# A nanobody on a mixed greasy and charged face of a DUF1330 protein

## The chemical problem

The target was a DUF1330 domain-containing protein from Chloroflexota, and the binder was a nanobody. The site sets a mixed problem. Nonpolar patches formed by proline, alanine and tyrosine sit among glutamate, lysine and arginine side chains, so a binder has to cover the greasy parts without stranding charges. Everything said here about binding rests on computed structures and computed comparisons; nothing was measured.

Target sequence: MEPHAQGSDTGKTAYLVGDIEVTDPEKYGEYASGVPETVAAYGGKYLVRGVSGEVLEGLWQPNRLVVLEFESMERAKAWYDSPEYADLKKIRQNASIGNLIFADGA

Starting nanobody: QVQLVESGGGLVQPGGSLRLSCAASGFTLNNNDANWYRQVPGQGLEWVTSILSDDLTLYADSVKGRFTVSRDNPKSTVSLQMNSLKPEDTGVYYCMAIDFRGPPTKHWGQGTQVTVSS

In silico complex, binder last:
């Protein structure tokens, strides 16, 4: 039996924030064309997609900045761990260097 | 209503070139990912190339070095320059773009025929 966090979904929106550096453009193409449909299947939407952003201060120099919005953390995690996303996740991990987090909205 | 329209297909000899274009109505391709797929006779639908919203270009191994995808900003279109064409490139070429103004939605064009024949 896997324990699961109680009360983790409080009705707050959830966000994936990612910074992705493409290292293998040919492999990344299959990921890039296929992943949006998996996001849609879990009700997610892209708020920021594939831009580096304007650096205002600090040392962080993002490459492809991605922000996804999901209706809840439960839905966001369900997408990330979904069978629909699983093979694409492996492609992204092999074709890029990524820093990805989930965060609750306010 | 969103529609994509491909143009520029035709009959060419091996080694020849064609330039395909894809134009959108109902939204602009300038801020979106655009993708080219092809349907080769006797085979399934095959991804060919993409140009992402940040202009990163991605190519299938079978076309790398021969095909170039680009945006044509004055025309608000995406183009596919196909050089050194081979009989194996024969097929119907489709433009696909994703509408990101909500949950992502794929939009497909009706296709343009490319025939490479000796």
């Amino acid at each position: 039996m896997e324990p699961h966090a109680q009360g983790s979904d409080t009705g707050k929106t959830a966000y994936l924030v990612g910074d992705i550096e493409v290292t293998d453009p040919e492999k990344y193409g299959e990921y890039a064309s296929g992943v949006p449909e998996t996001v849609a299947a879990y009700g997610g939407k892209y708020l920021v997609r594939g831009v580096s952003g304007e650096v205002l201060e600090g040392l962080w120099q993002p490459n492809r900045l991605v922000v996804l919005e999901f209706e809840s953390m439960e839905r966001a995690k369900a997408w990330y761990d979904s069978p629909e996303y699983a093979d694409l996740k492996k492609i992204r991990q092999n074709a890029s260097i990524g820093n990805l987090i989930f965060a609750d909205g306010a | 209503q969103v529609q994509l329209v491909e143009s520029g297909g035709g009959l060419v000899q091996p080694g020849g070139s064609l330039r395909l274009s894809c134009a959108a109505s109902g939204f602009t391709l300038n801020n979106n990912d655009a993708n080219w797929y092809r349907q080769v006779p006797g085979q399934g639908l095959e991804w060919v190339t993409s140009i992402l919203s940040d202009d990163l270009t991605l190519y299938a191994d079978s076309v790398k070095g021969r095909f170039t995808v680009s945006r044509d900003n004055p025309k608000s279109t995406v183009s596919l320059q196909m050089n050194s064409l081979k009989p194996e490139d024969t097929g119907v070429y489709y433009c696909m773009a994703i509408d990101f103004r909500g949950p992502p939605t794929k939009h497909w064009g009706q296709g343009t025929q490319v025939t490479v024949s000796s």

Residues are numbered sequentially along each chain, not by an antibody scheme. In the starting model, binder Leu58 in CDR2 lay against target Pro25, Tyr28 and Gly29, while Phe100 in CDR3 covered target Pro36, Tyr46 and Arg49. Charge pairs surrounded these contacts: binder Asp33 with target Arg49, Asp54 with Arg64, and Lys106 with Glu37.

## CDR3 and the surroundings of Arg49

The first design combined Ser53Ile in CDR2 with Ile98Val in CDR3. All told, the Ser53Ile/Ile98Val variant was predicted to bind the target about as well as the starting nanobody, which remained the baseline. Ser53 had hydrogen-bonded to the backbone of target Arg49; Ile53 rested against that residue instead. Val98 kept only a slight touch on target Pro36, where Ile98 had packed. Perhaps nonpolar contact at 53 offset the lost hydrogen bond, but the pair cannot be separated.

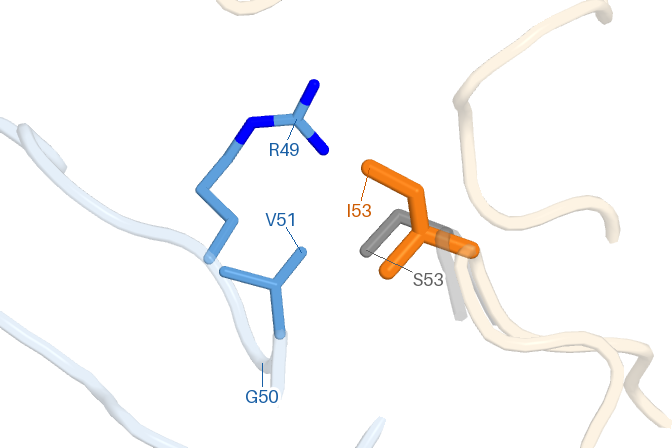
Close-up of Ser53Ile near target Arg49, Gly50 and Val51, with the old side chain gray, the new one orange and the target's residues blue. Dashes in these pictures mark polar contacts in a single prediction; the description keeps to bonds found in a majority of the models.

The next design changed two CDR3 neighbors, Gly102Asp and Pro103Ile. Predicted affinity for the target after these changes was far better, and the design became the baseline. Gly102 and Pro103 had made only marginal contacts. Asp102 formed a salt bridge with target Lys45, and Ile103 packed against Ala40, Gly43 and Lys45. Opposite charge and added nonpolar surface plausibly both helped, though neither change was tested alone.

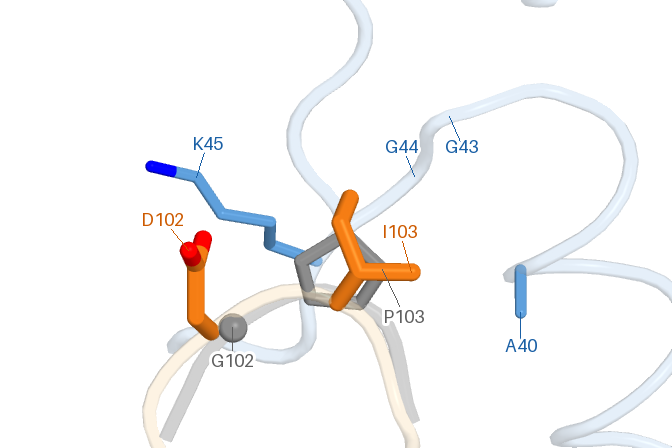
Close-up of Gly102Asp and Pro103Ile with target Ala40, Gly43, Gly44 and Lys45.

Lys106Ser, also in CDR3, came next as a single change. What it did to binding, relative to the baseline, was predicted to be an improvement, and it was carried forward. Lys106 had formed a salt bridge with target Glu37; Ser106 hydrogen-bonded to Glu37 and still packed against it. A small, neutral, polar side chain may suit this spot better than a long charged one, even at the cost of the ion pair.

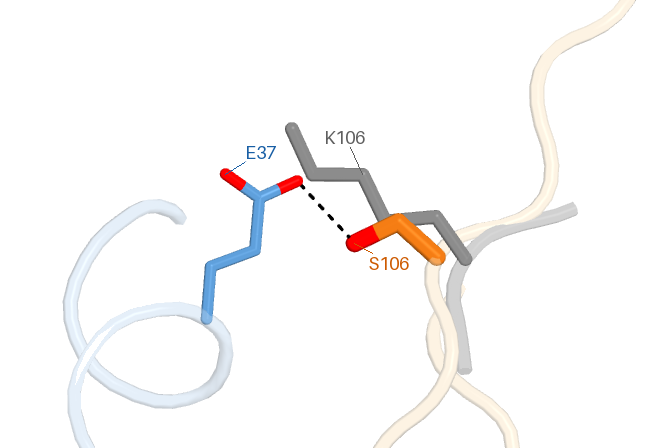
Close-up of Lys106Ser beside target Glu37.

Asn32Gln then altered CDR1 alone. Relative to the baseline, it made the nanobody a far poorer predicted binder, and it was dropped. Both Asn32 and Gln32 only grazed target Arg49, so the contacts do not explain the size of the loss.

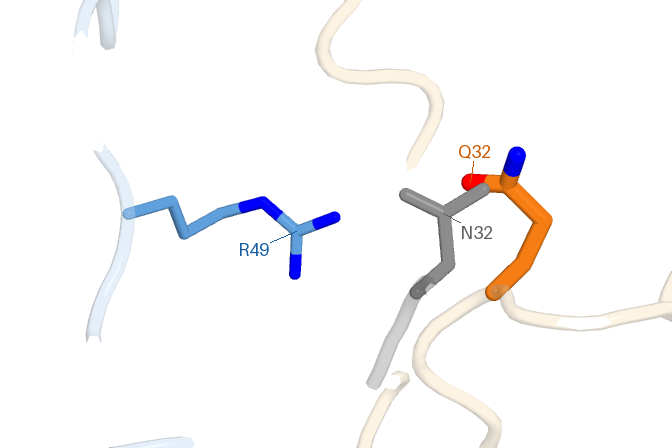
Close-up of Asn32Gln near target Arg49.

## CDR2 over Pro25 and Tyr28, and the center of CDR3

Two CDR2 changes followed, Leu56Ile and Leu58Glu. With both in place, target binding was predicted to be greatly diminished, and the baseline stood. Leu56 had only brushed target Arg64, whereas Leu58 packed against Pro25, Tyr28 and Gly29. The variant could not be placed reliably, so its own contacts are unknown. A likely reason is that Glu58 put a negative charge on a nonpolar patch with target Glu26 close by.

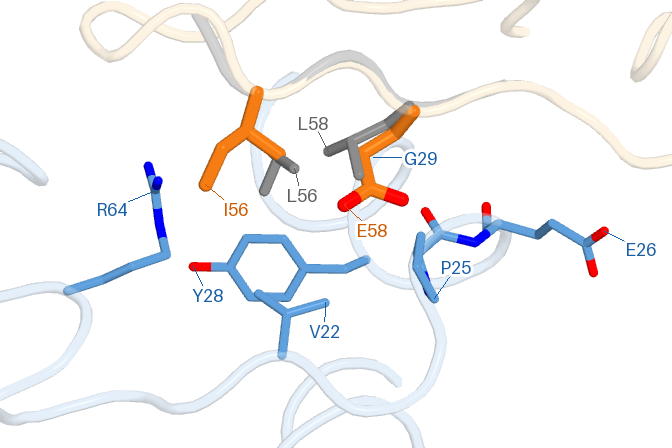
Close-up of Leu56Ile and Leu58Glu, the variant laid onto the earlier design's pose, with target Val22, Pro25, Glu26, Tyr28, Gly29 and Arg64.

The next design paired Ser50Leu in CDR2 with Phe100Ser in CDR3. All told, this variant was predicted to bind the target far more weakly, and it was set aside. Ser50 had lightly touched target Gly29 and Ser33, while Phe100 covered Pro36, Tyr46 and Arg49. No dependable arrangement emerged for the new side chains. Small, polar Ser100 probably could not replace the nonpolar surface of Phe100, although Ser50Leu may have contributed.

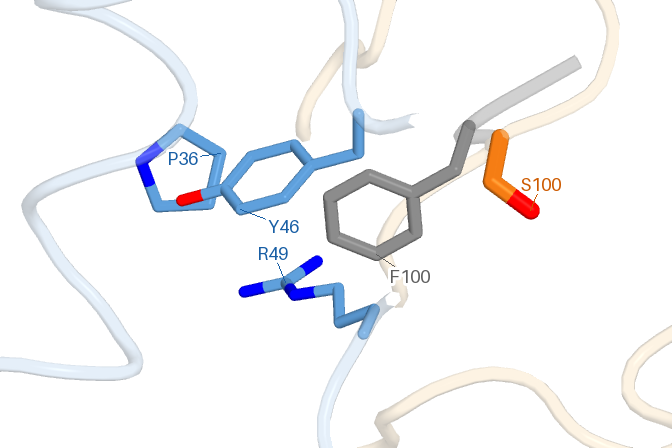
Close-up of Phe100Ser with target Pro36, Tyr46 and Arg49.

Leu56Tyr and Leu58Arg were then made together. Predicted affinity for the target after these changes was reduced, and the baseline was kept. The nanobody settled in a different pose. Arg58 formed a salt bridge with target Glu21, hydrogen-bonded to the backbone of Val22 and Thr23, and packed against Thr23, while Tyr56 held no lasting contact. Arginine's charge seems to have drawn position 58 toward polar partners and away from the Pro25 and Tyr28 patch.

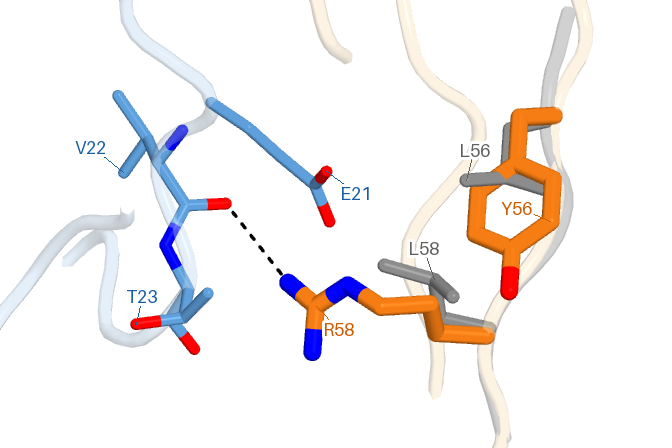
Close-up of Leu56Tyr and Leu58Arg, the old binder laid onto the new pose, with target Glu21, Val22 and Thr23.

Another CDR2 pair was Leu52Arg with Leu58Val. What it did to binding, relative to the baseline, was predicted to be a large reduction, so it was not kept. Leu52 had lightly touched target Ala32 and Arg64, and Leu58 had its usual packing. The variant's pose was too uncertain to read. Arg52 would have brought positive charge toward Arg64, a plausible source of repulsion.

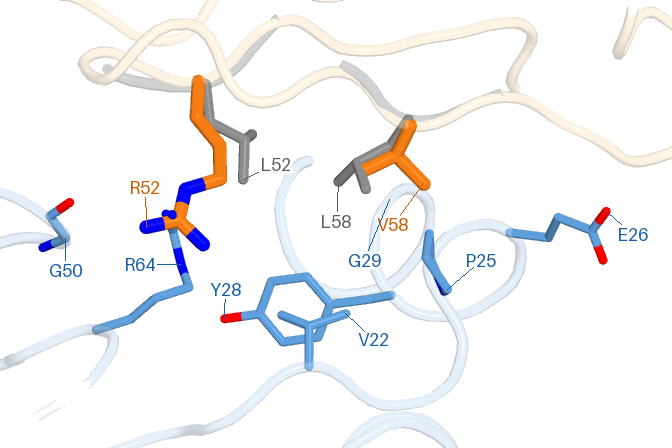
Close-up of Leu52Arg and Leu58Val, the variant laid onto the earlier design's pose, with target Val22, Pro25, Glu26, Tyr28, Gly29, Gly50 and Arg64.

Three CDR3 changes were next combined: Ile98Gln, Phe100Trp and Ile103Glu. Relative to the baseline, they made a far poorer predicted binder, and none was retained. Ile98 had packed against target Pro36, Phe100 against Pro36, Tyr46 and Arg49, and Ile103 against Ala40, Gly43 and Lys45. The model gave no trustworthy replacement contacts. Two nonpolar side chains had become polar or charged, which probably weakened the greasy core, but the share of each change is unknown.

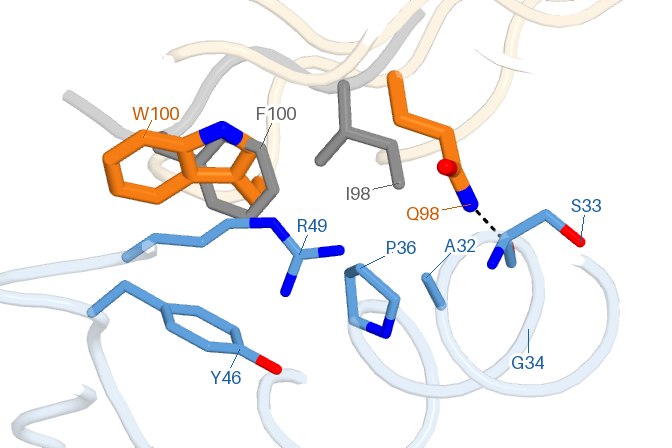
Close-up of Ile98Gln and Phe100Trp with target Ala32, Ser33, Gly34, Pro36, Tyr46 and Arg49.

## CDR2 from Asp54 to position 58

Asp54Glu and Leu58Val formed the following design. With these changes, target binding was predicted to be diminished, and the baseline was unchanged. Glu54 preserved the salt bridge with target Arg64. Val58 still met Pro25 and Gly29 and gained Glu26, but lost Tyr28; binder Asp61 also lost its packing on Glu26. Valine's smaller side chain may cover this patch less fully than leucine's.

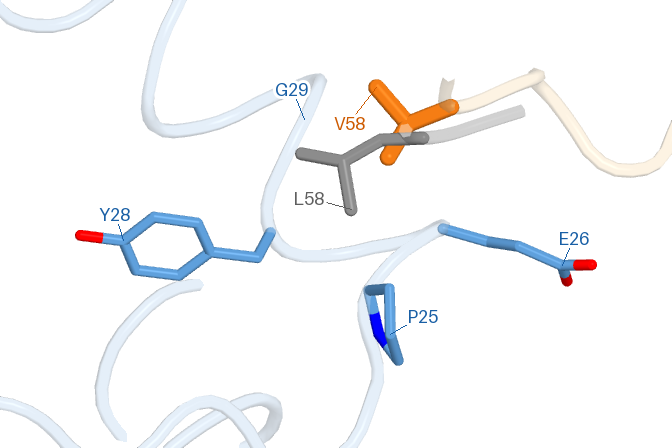
Close-up of Leu58Val with target Pro25, Glu26, Tyr28 and Gly29.

The next design joined Asn32Gln in CDR1 to Thr57Ile and Leu58Tyr in CDR2. All told, this triple variant was predicted to bind the target more strongly, and it became the baseline. Tyr58 packed against the same target residues as Leu58: Pro25, Tyr28 and Gly29. Gln32 still only skimmed Arg49, and position 57 had no steady contact before or after. An aromatic ring suits a patch containing proline and tyrosine, but the contacts do not isolate the cause, nor show why Gln32 was tolerated here.

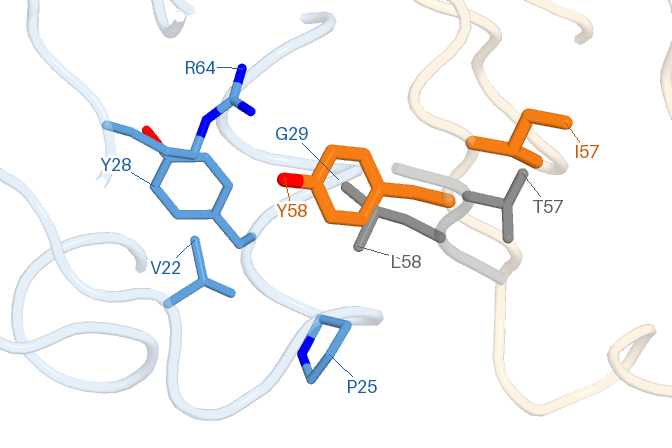
Close-up of Thr57Ile and Leu58Tyr with target Val22, Pro25, Tyr28, Gly29 and Arg64.

Asp54Tyr was tested alone in CDR2. Predicted affinity for the target after this change was far lower, and Asp54 stayed. Both side chains packed against target Val51, but the variant lost the hydrogen bond between binder Ser53 and target Arg49. Tyrosine also removed a negative charge from a region containing Arg64, a likely part of the penalty.

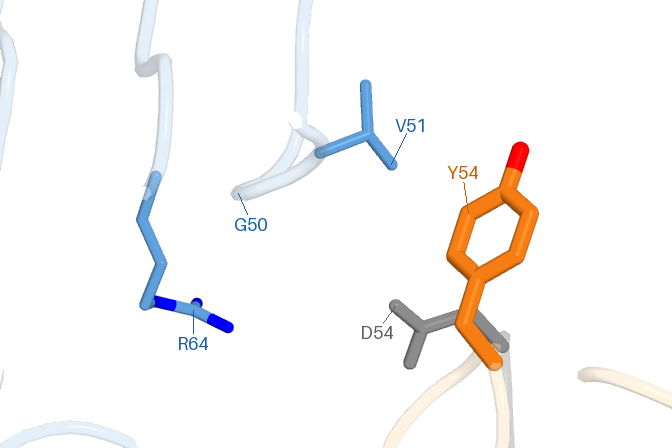
Close-up of Asp54Tyr with target Gly50, Val51 and Arg64.

## CDR1 and CDR3 around Ser33, Tyr46 and Arg49

Asn35Phe in CDR1 was combined with Phe100Asp in CDR3. What the pair did to binding, relative to the baseline, was predicted to be a reduction, and it was left out. Phe35 packed against target Ala32 and Ser33, where Asn35 had scarcely reached Ser33. Asp100 gained a salt bridge with Arg49 but gave up the packing on Pro36 and Tyr46. One more charge near Arg49, already paired with binder Asp33, probably could not repay that nonpolar loss.

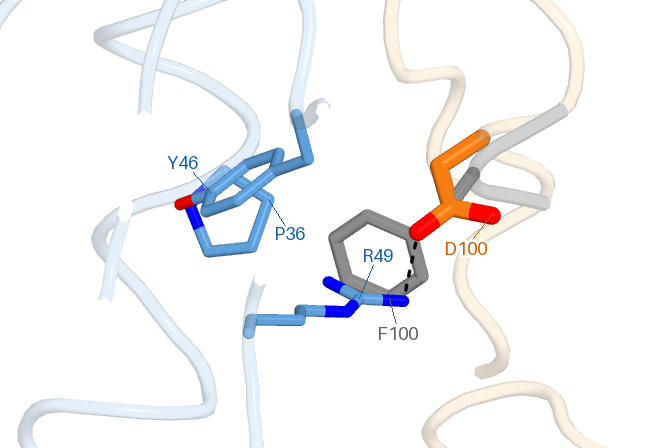
Close-up of Phe100Asp with target Pro36, Tyr46 and Arg49.

Leu56Ala in CDR2 and Phe100Leu in CDR3 came next. Relative to the baseline, they made a better predicted binder, and both were carried forward. Ala56, like Leu56, only grazed target Arg64. Leu100 kept Tyr46 and Arg49 but released Pro36. Elsewhere, binder Asn35 packed against Ser33, Leu52 against Ala32 and Asp54 against Gly50, while the Ser53 hydrogen bond to Arg49 and the Ile103 contact with Lys45 were lost. The smaller nonpolar side chains may have let their neighbors fit more closely.

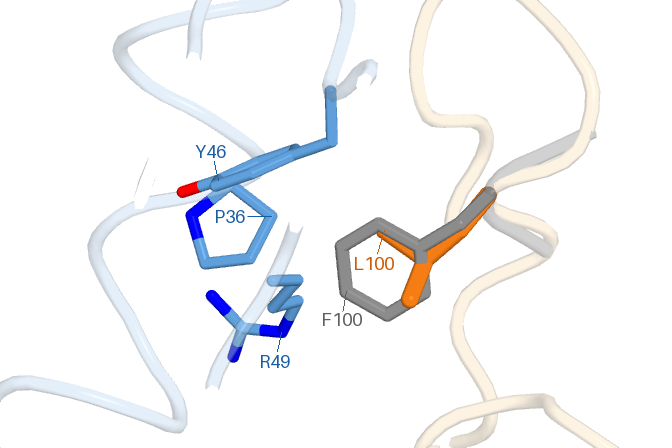
Close-up of Phe100Leu with target Pro36, Tyr46 and Arg49.

A triple design then brought together Asp33Trp in CDR1 with Leu100Trp and Ser106Lys in CDR3. With all three, target binding was predicted to be greatly diminished, and the baseline held. Asp33 had paired with target Arg49, Leu100 had packed against Tyr46 and Arg49, and Ser106 had hydrogen-bonded to Glu37. The new side chains had no reliable placement. Losing the negative charge opposite Arg49 is a reasonable suspect, but the three effects cannot be divided.

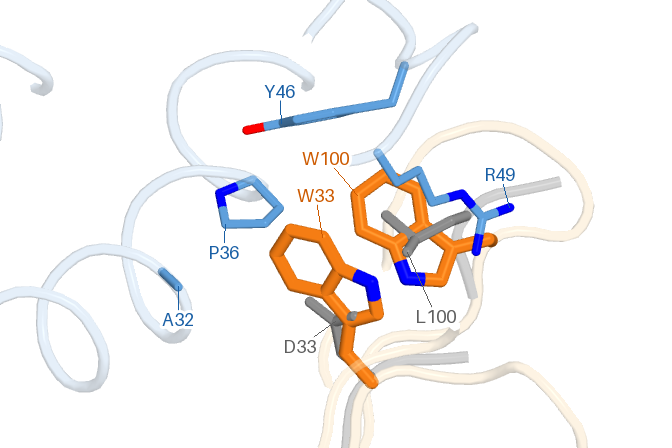
Close-up of Asp33Trp and Leu100Trp with target Ala32, Pro36, Tyr46 and Arg49.

## Position 58 and the start of CDR3

Tyr58His in CDR2 was paired with Met96His in CDR3. All told, this variant was predicted to bind the target far more weakly, and it was not adopted. His58 hydrogen-bonded to the backbone of target Pro25 and packed against Gly29, but lost Tyr28. His96 slightly touched Glu37 as well as Ser33, which Met96 had already grazed. Histidine's smaller, more polar ring probably covered the nonpolar patch less well, though Met96His may share the blame.

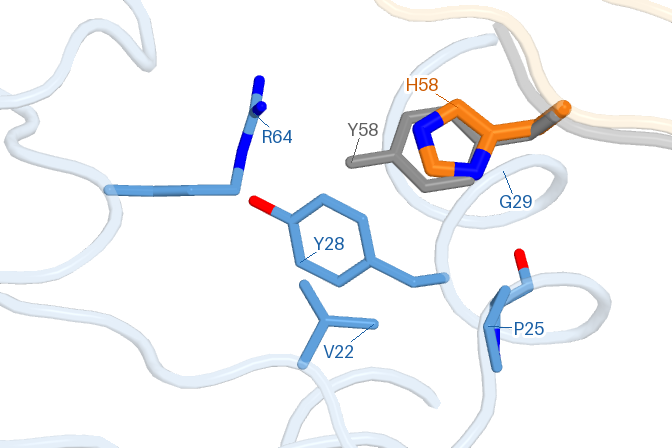
Close-up of Tyr58His with target Val22, Pro25, Tyr28, Gly29 and Arg64.

## The finished interface

The best design overall was therefore the one that introduced Leu56Ala and Phe100Leu. It also carried Asn32Gln, Thr57Ile, Leu58Tyr, Gly102Asp, Pro103Ile and Lys106Ser. It was predicted to bind far better than the starting nanobody, with a confidently modelled interface.

Final nanobody: QVQLVESGGGLVQPGGSLRLSCAASGFTLNNQDANWYRQVPGQGLEWVTSILSDDAIYYADSVKGRFTVSRDNPKSTVSLQMNSLKPEDTGVYYCMAIDLRDIPTSHWGQGTQVTVSS

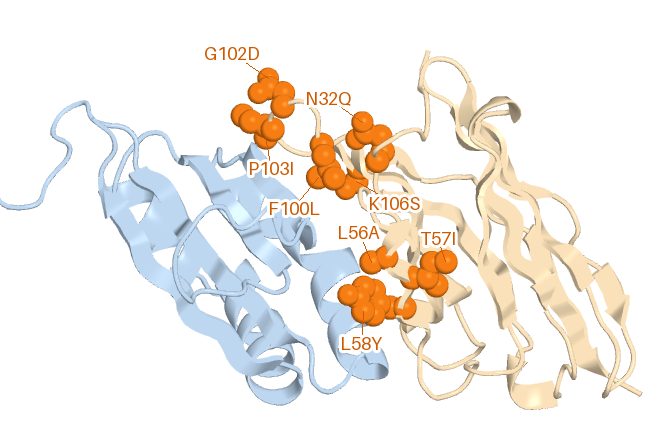
The whole final complex, with the target pale blue, the binder pale orange and the side chains that differ from the start shown as orange spheres.

## What this target wants from a binder

The predictions favor a sizeable, largely nonpolar side chain at binder position 58, over target Pro25, Tyr28 and Gly29. Leucine served well and tyrosine was part of a better design; glutamate, arginine, valine and histidine all appeared in weaker ones, though always with a partner change. At position 100, over Tyr46 and Arg49, they favor leucine or phenylalanine. Serine, aspartate and tryptophan there came only in weaker combinations.

Charge appears to work best when placed opposite its partner: Asp33 facing Arg49, Asp54 facing Arg64, and Asp102 facing Lys45. Only the loss of Asp54 was tested alone, and keeping its charge as glutamate did not rescue a paired design. Ile103 suits the nonpolar ground near Ala40 and Gly43, while at position 106 small, polar serine was predicted to serve Glu37 better than lysine did.

The predictions advise against putting charge on the Pro25 and Tyr28 patch, or trading the packing at position 100 for another salt bridge. Position 32 calls for caution: glutamine looked very harmful alone, yet belonged to a better triple design, so its effect seems to depend on its surroundings.